# Nanobody variants against elongation factor 1-beta

The target is elongation factor 1-beta from a Euryarchaeota archaeon.

Target sequence: MGSVAVTFRVMPDDPETDLERLKSRIRERLTGSLRDLREQPVAFGLTAILAVALVSDAEGGSDRLEETLAAIPGVGSVETIDVTLV

Starting nanobody, numbered sequentially along the chain: EVQLVESGGGLVQPGGSLTLSCAASGFTVSIYLMAWYRQAPGKKRELVAGIYLSGSLNYMDSVKGRFTISRDNAKNSVYLQMNSLRAEDTAVYYCATMLNLPIGGWGWNIELWGQGTLVTVSS

This is the structural model for those sequences.
């Protein structure tokens, strides 16, 4: 059973979102799994957060993290944009 | 089929007013961000106003106090009220959104754009 690196694009629900606080919430929710966070300016005046996490390739790992991220206050949507075996 | 259709553009004198409308079909405007962009000849497309999932409104600096974005959920439509129009407001105005669609089992953010409506501000 291997691990995968999953990249999520986390879109805020507001152009004025405190991105440092949003990143802090992401760190808290993905404790142990999270490997990288970075900002990505996108359309509509929004800045997304790219979160790279290591998950077990067992069923449900990536889906569960996506649901966790979507539940964070201030998140408008979550997109899985890359999955790589490691 | 998902679609945005703008209307309400036209020729108006400086200082005048216009109301642009954006009718959406195939999705519900109240649960997505909605934005107006504009593009003048020879210029980059620019964000004019947005209404966001948080309920917040945002405007570019040069239109603050003159333009108002609003939403009518019963008509599934978004509006841009433009007052005190200036020659520099001449542009094609586009309604736009970002949908989150389940493609291949993944959620994908897809930009959706209308075809645009021309606003000309001229003496």
């Amino acid at each position: 059973m291997g691990s995968v690196a999953v990249t999520f694009r986390v879109m805020p629900d507001d152009p004025e979102t405190d991105l440092e606080r949003l990143k802090s919430r992401i760190r808290e929710r993905l404790t142990g799994s999270l490997r990288d966070l970075r900002e990505q300016p996108v359309a509509f005046g929004l800045t997304a957060i790219l979160a790279v996490a290591l998950v077990s390739d067992a069923e449900g790992g990536s889906d569960r993290l996506e649901e966790t991220l979507a539940a964070i206050p201030g998140v408008g949507s979550v997109e899985t944009i890359d999955v790589t075996l490691v | 089929e998902v679609q945005l259709v703008e209307s309400g553009g036209g020729l108006v004198q400086p200082g005048g007013s216009l109301t642009l409308s954006c009718a959406a079909s195939g999705f519900t405007v109240s649960i997505y961000l909605m934005a107006w962009y504009r593009q003048a000849p020879g210029k980059k497309r620019e964000l004019v106003a947005g209404i966001y999932l948080s309920g917040s409104l945002n405007y570019m600096d040069s239109v603050k106090g003159r333009f108002t974005i609003s939403r009518d959920n019963a008509k599934n439509s978004v509006y841009l009220q433009m007052n005190s129009l200036r020659a520099e407001d001449t542009a094609v105005y586009y309604c736009a959104t970002m949908l989150n669609l389940p493609i291949g089992g993944w959620g994908w953010n897809i930009e959706l754009w209308g075809q645009g409506t021309l606003v000309t501000v001229s003496s």

All structures and binding outcomes described here come from computation, not experiment.

## Step 1: M98F and W106G

Both changes lie in the binder's CDR3, where M98 rests against target M11 and F44, and W106 against target T80 and V83. The predicted verdict on binding is strongly unfavorable, and the starting design remains the baseline. No reliable complex emerges. A rigid phenylalanine may crowd target F44, while glycine removes a packing surface and may loosen the loop.

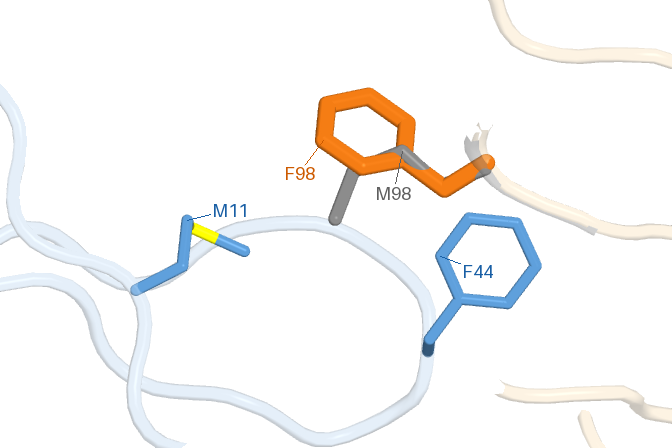
M98F overlaid on the baseline pose, with the old side chain in gray, the new one in orange, and target M11 and F44 in blue. Dashes in these pictures mark polar contacts in a single prediction; the text follows the consensus of the predictions, so the two can differ.

## Step 2: A35I and L53Y

Binder A35 in CDR1 touches target F44, and L53 in CDR2 lies against target D13 and G76. The variant is predicted to associate far less readily than the baseline and is set aside. Its placement on the target is uncertain. Both replacements add bulk, so crowding at either site is plausible.

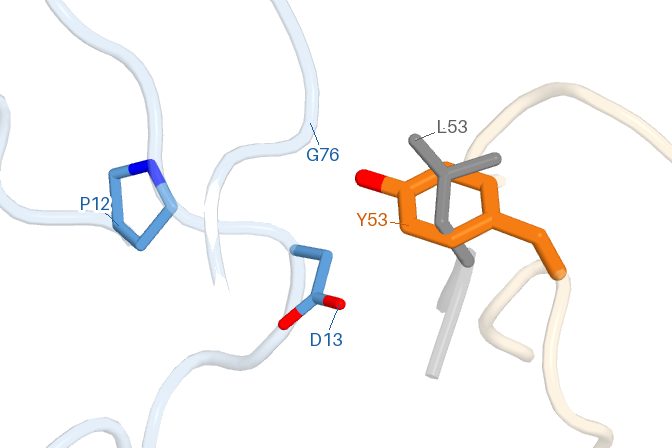
L53Y overlaid on the baseline pose, beside target P12, D13 and G76.

## Step 3: G107R

G107 in the binder's CDR3 only grazes target E66, E79 and T80. After G107R, the binder is predicted to hold the target more tightly, and this variant becomes the baseline.

R107 lies against target E66 and forms a backbone-to-backbone hydrogen bond with target T80. Binder N100 gains contact with target S77 and a hydrogen bond to the V78 backbone, while binder W106 reaches target S62. Replacing a flexible glycine may settle the loop along the target strand, and a positive charge probably suits these acidic surroundings.

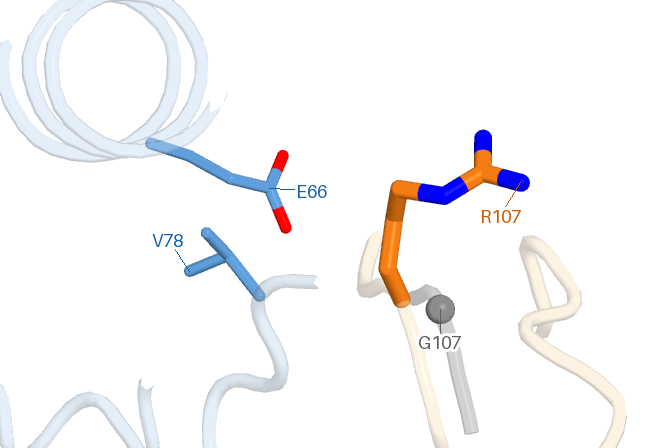
G107R with target E66 and V78.

## Step 4: L53I

Binder L53 contacts target D13 and G76. The modeled change to isoleucine appears to impair binding severely and is not kept. No dependable bound arrangement is available to explain this. Because size and hydrophobicity are preserved, the likely issue is shape: isoleucine branches closer to the backbone and may disturb the CDR2 turn.

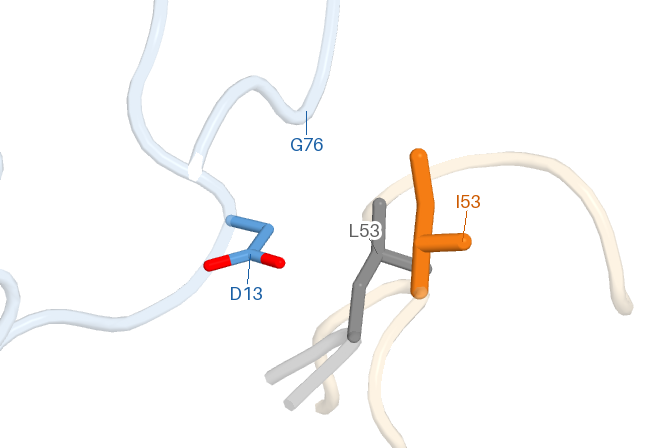
L53I with target D13 and G76.

## Step 5: S54N and N109K

Binder S54 in CDR2 hydrogen bonds to the target's D13 backbone and to D14. N109 in CDR3 bonds to target E79 through both backbone and side chain. Given these changes, binding is expected to be greatly diminished, and the baseline stands. The binder cannot be placed reliably. Although lysine complements the acidic surface in charge, either longer side chain could upset closely spaced hydrogen bonds.

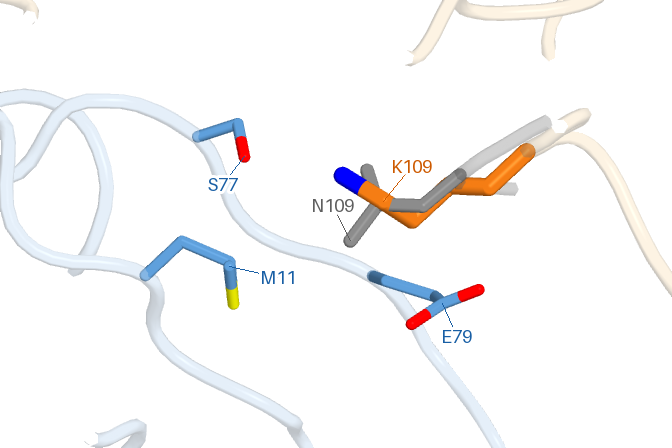
N109K overlaid on the baseline pose, near target M11, S77 and E79.

## Step 6: S56K and T97F

Binder S56 in CDR2 hydrogen bonds to target D14, while T97 in CDR3 has only marginal contact with target F44. This variant is predicted to bind far worse and is dropped. Its contacts are unresolved. Lysine may be too long to replace the serine bond, or phenylalanine may distort the base of CDR3.

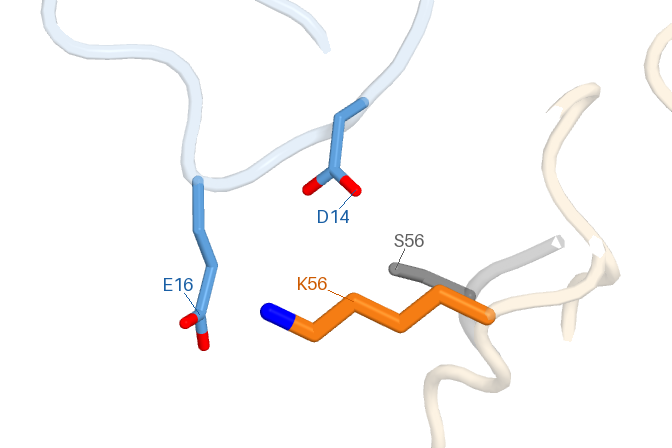
S56K overlaid on the baseline pose, near target D14 and E16.

## Step 7: S54R and N109L

Binder S54 hydrogen bonds to target D13 and D14, and binder N109 to target E79. For this pair, the computed binding verdict is strongly unfavorable, leaving the baseline in place. No credible complex is obtained. Leucine cannot supply the asparagine's side-chain hydrogen bond, and arginine may not fit where serine closely approaches the target loop.

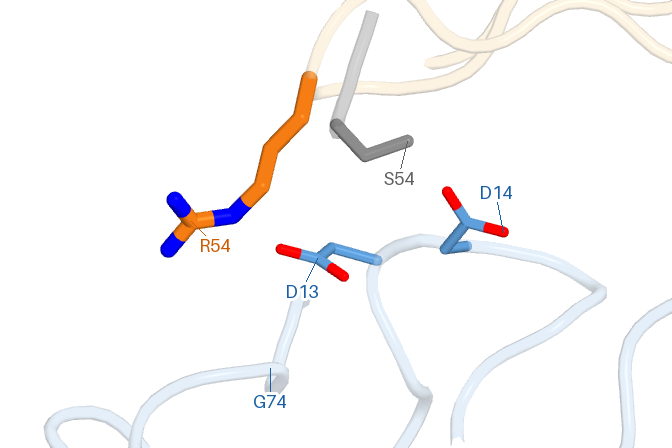
S54R overlaid on the baseline pose, beside target D13, D14 and G74.

## Step 8: E111I

E111, late in the binder's CDR3, leans on target F44. The E111I variant is predicted to associate about as readily as the baseline, so glutamate is retained. I111 also touches F44, while binder W106 loses contact with target S62. This suggests that position 111 contributes through its side-chain carbons and does not need a negative charge.

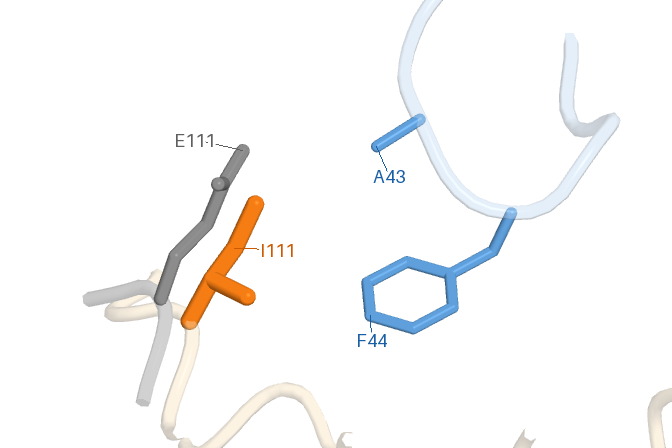
E111I with target A43 and F44.

## Step 9: S56D and N100P

Binder S56 bonds to target D14, and N100 in CDR3 touches target S77 and hydrogen bonds to the V78 backbone. After both changes, the binder is expected to hold the target far more loosely, and neither is kept. The bound geometry is uncertain. Aspartate could repel target D14, while proline removes the side-chain amide and may bend CDR3 unfavorably.

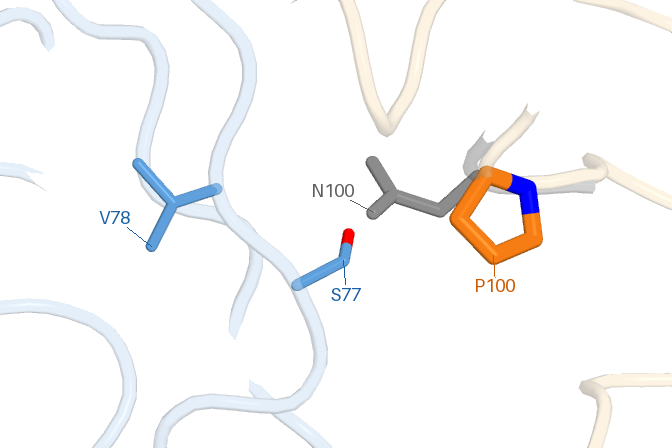
N100P overlaid on the baseline pose, beside target S77 and V78.

## Step 10: E111D

This change shortens binder E111, which contacts target F44, by one methylene group. As modeled, it appears to impair binding severely, and the baseline is unchanged. No trustworthy complex results. Since isoleucine is tolerated here, aspartate may offer too little nonpolar surface to the ring, or hold its charge in an awkward place.

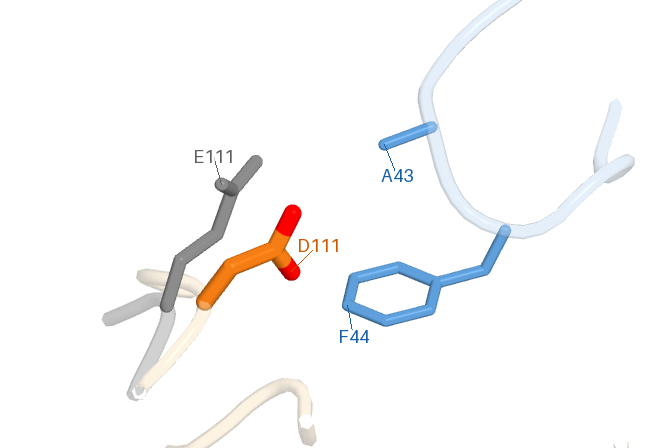
E111D overlaid on the baseline pose, beside target A43 and F44.

## Step 11: L53N and W106Y

Binder L53 meets target D13 and G76, and binder W106 spans target S62, T80 and V83. Given these replacements, the model expects much diminished binding, and both are discarded. It finds no convincing placement. Asparagine may weaken the nonpolar packing in CDR2 and tyrosine may cover less of the target, but their effects cannot be separated.

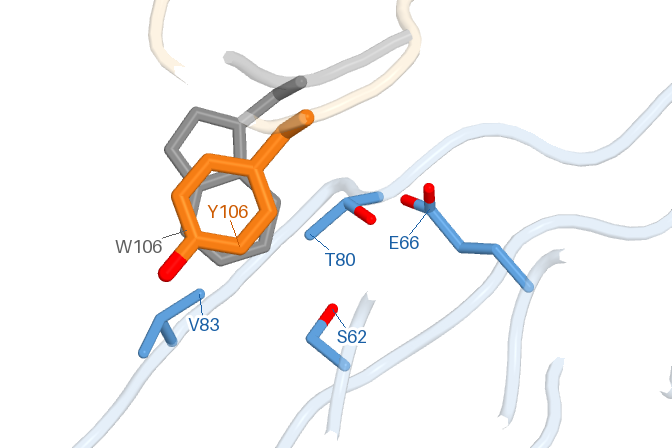
W106Y with target S62, E66, T80 and V83.

## Step 12: L53N and E111D

Binder L53 sits against target D13 and G76, and binder E111 against target F44. The combined variant is predicted to bind far worse than the baseline and is not adopted. Its interface cannot be assigned reliably. E111D alone produces a large loss in step 10, so this result says little about L53N.

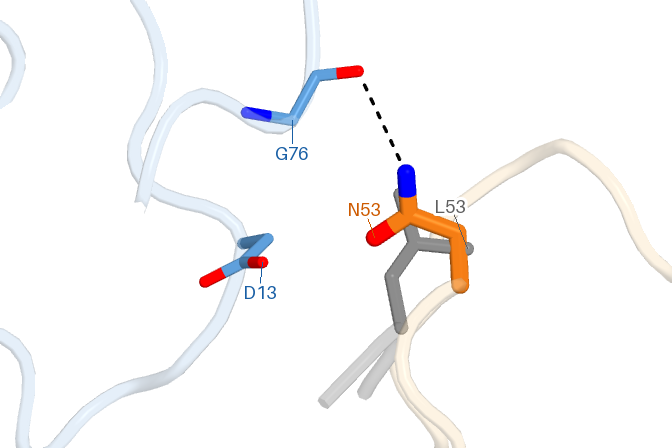
L53N with target D13 and G76.

## Step 13: A96M and R107N

In the binder's CDR3, A96 touches target F44, while R107 contacts target E66 and pairs with the T80 backbone. The predicted binding verdict is strongly unfavorable, and the baseline stays.

N107 preserves the arginine's contacts and adds a hydrogen bond to target E66, and binder W106 gains contact with target V6. M96 still touches target F44, but binder Y37 and E111 no longer pack against it, and binder M98 leaves target M11. Methionine plausibly pries open the pocket around F44, although losing the arginine's charge may also matter.

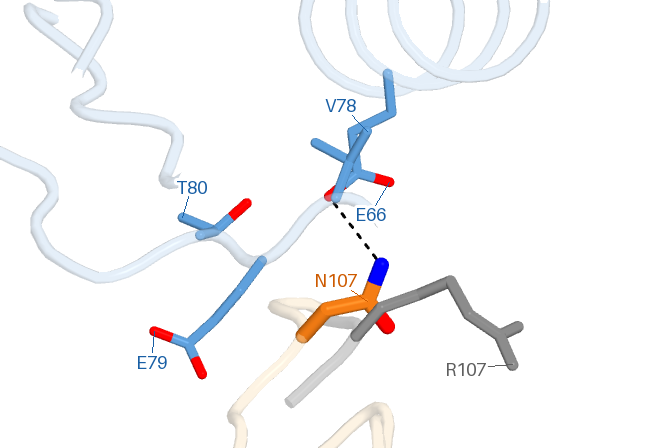
R107N with target E66, V78, E79 and T80.

## Step 14: S54N

Binder S54, which nestles against and hydrogen bonds to target D13 and D14, now changes alone. The variant is predicted to associate far less readily and is rejected. No reliable pose shows why, but even a modestly larger polar residue may prevent the backbones from pairing. S54N could therefore account for step 5, leaving the effect of N109K unknown.

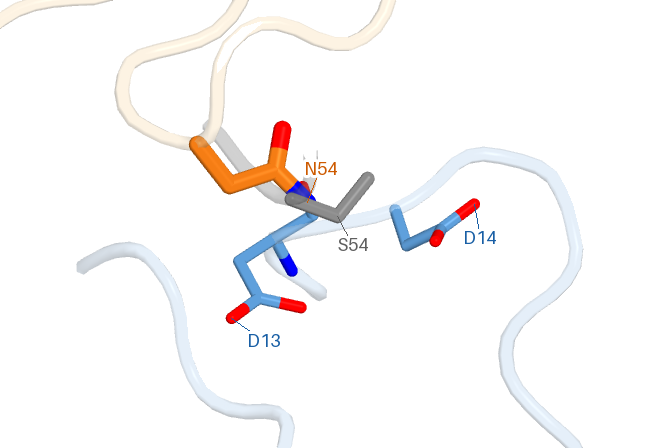
S54N with target D13 and D14.

## Step 15: A35L

The methyl group of binder A35 lies against target F44. After A35L, the binder's predicted hold is far looser than the baseline's, so alanine stays. The complex is poorly defined. Leucine probably takes up space needed by the target's ring, an interpretation that also fits the A35I variant in step 2.

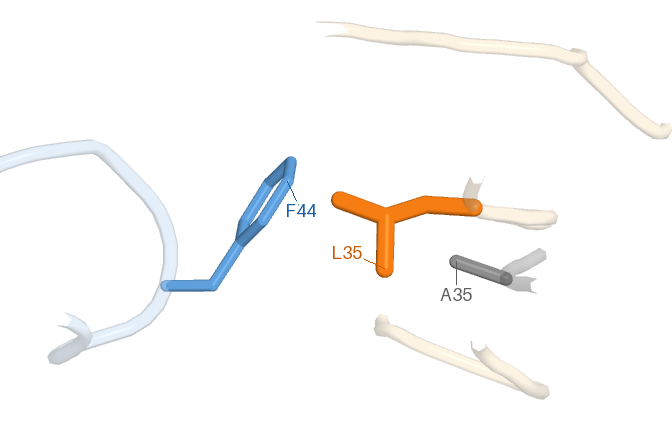
A35L with target F44.

## Step 16: N58R and W106R

Binder N58 in CDR2 touches target P15, and binder W106 covers target S62, T80 and V83. Modeled together, the changes appear to enhance binding, and both enter the baseline.

R58 keeps the P15 contact, lies against target E16 and forms salt bridges with target D14 and E16. R106 retains only the contact with target T80. Better charge complementarity with the acidic target may outweigh the lost tryptophan packing, though neither arginine is tested alone.

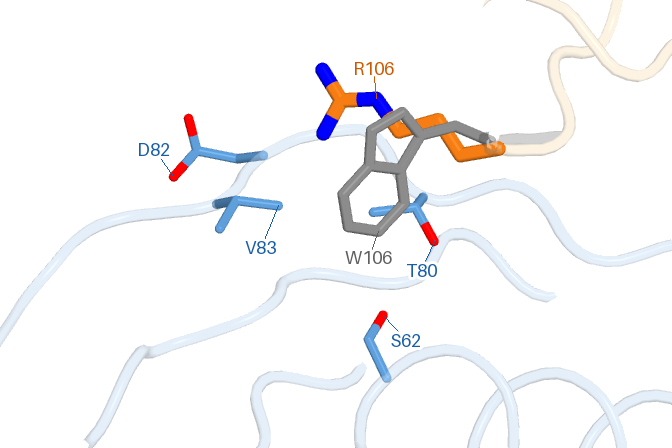
W106R with target S62, T80, D82 and V83.

## Step 17: I31N and W108V

Binder I31 in CDR1 makes no persistent target contact, and W108 in CDR3 only brushes target E79 and T80. Given this pair, binding is expected to improve, and the variant becomes the baseline.

N31 remains without a stable contact, and V108 just reaches target E79. The backbone of binder R107 gains a hydrogen bond to target E66, while binder M98 loses target M11 and binder N109 loses a bond to target S77. CDR3 may settle differently, but the contacts do not clearly explain the gain.

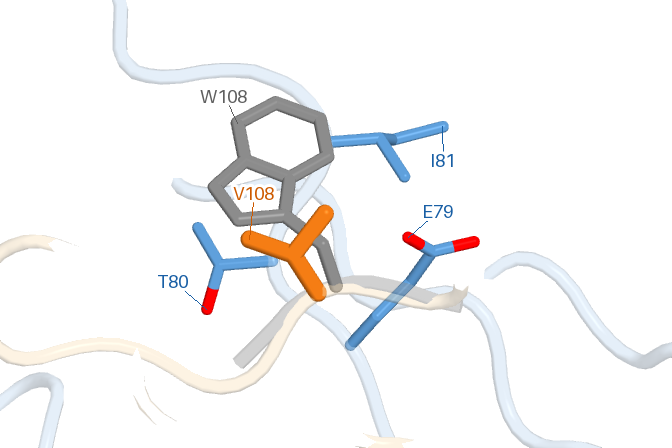
W108V with target E79, T80 and I81.

## Step 18: S54Y and A96L

Binder S54 hydrogen bonds to target D13 and D14, and binder A96 borders target F44. This variant is predicted to bind far worse and is not carried forward.

Y54 merely rests on target D13, with the serine's hydrogen bonds gone. L96 touches target F44, but binder Y37 and E111 lose their packing against it, as in step 13. Added bulk probably disturbs both sites.

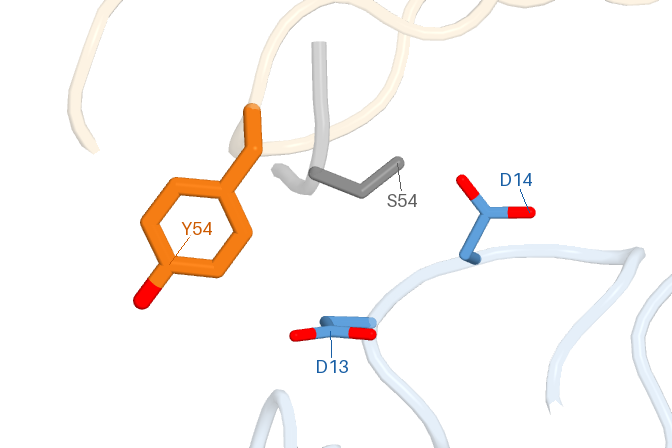
S54Y with target D13 and D14.

## Step 19: R106S and N109Y

Binder R106 touches target T80, and binder N109 hydrogen bonds to target E79. The computed verdict on binding is strongly unfavorable, and the baseline is retained.

Y109 spreads over target R9, M11, S77 and E79, hydrogen bonding to S77 in place of E79. S106 has no lasting contact, and binder R107 disengages from target E66. Binder R58 trades a bond to the target's G45 backbone for a salt bridge with E16, and binder M98 regains target M11. The added contacts apparently fail to offset weaker CDR3 anchoring and the lost positive charge.

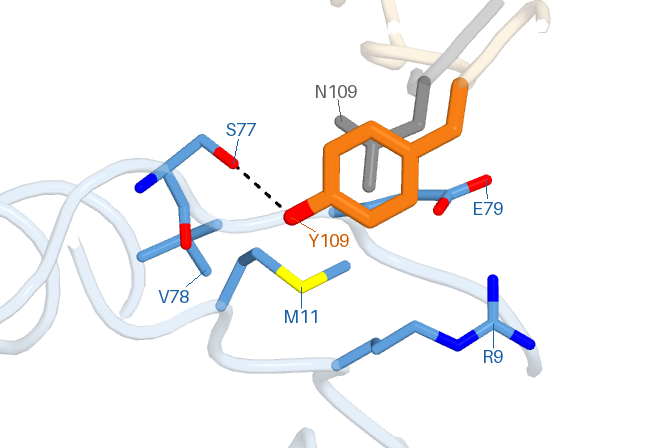
N109Y with target R9, M11, S77, V78 and E79.

## Final design and target preferences

The best design overall comes from step 17. It carries I31N, N58R, W106R, G107R and W108V, and is predicted to bind far better than the start, with a confidently modeled interface.

Final sequence: EVQLVESGGGLVQPGGSLTLSCAASGFTVSNYLMAWYRQAPGKKRELVAGIYLSGSLRYMDSVKGRFTISRDNAKNSVYLQMNSLRAEDTAVYYCATMLNLPIGGRRVNIELWGQGTLVTVSS

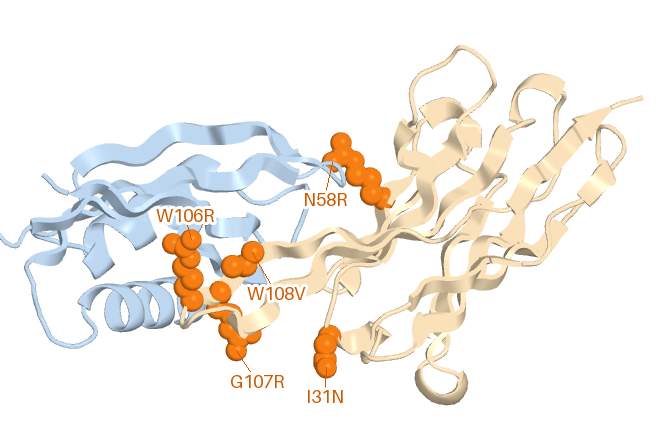
The final complex, with the target in pale blue, the binder in pale orange, and side chains that differ from the start as orange spheres.

The predictions favor a closely fitted pocket for target F44, lined by binder L33, A35, Y37, L47, A96, M98 and E111, with Y37 and Y52 hydrogen bonding to the F44 backbone. Position 35, and probably 96, should stay small. Position 111 accepts glutamate or isoleucine, but not aspartate.

At the target's D13–P15 loop, they favor binder L53 and a compact S54, where even conservative replacements fare badly, supported by the hydroxyl of S56. Along the target's S77–T80 strand, they favor hydrogen bonds from binder N100, N109 and the R107 backbone.

Arginine is favored at binder position 107 and, as a pair, at 58 and 106, although the R58 salt bridges are absent from the final model. Positive charge seems most useful where there is room for it. The changes to avoid are those that crowd the pocket for target F44, reshape binder positions 53 and 54, or give up well-placed hydrogen bonds for bulk.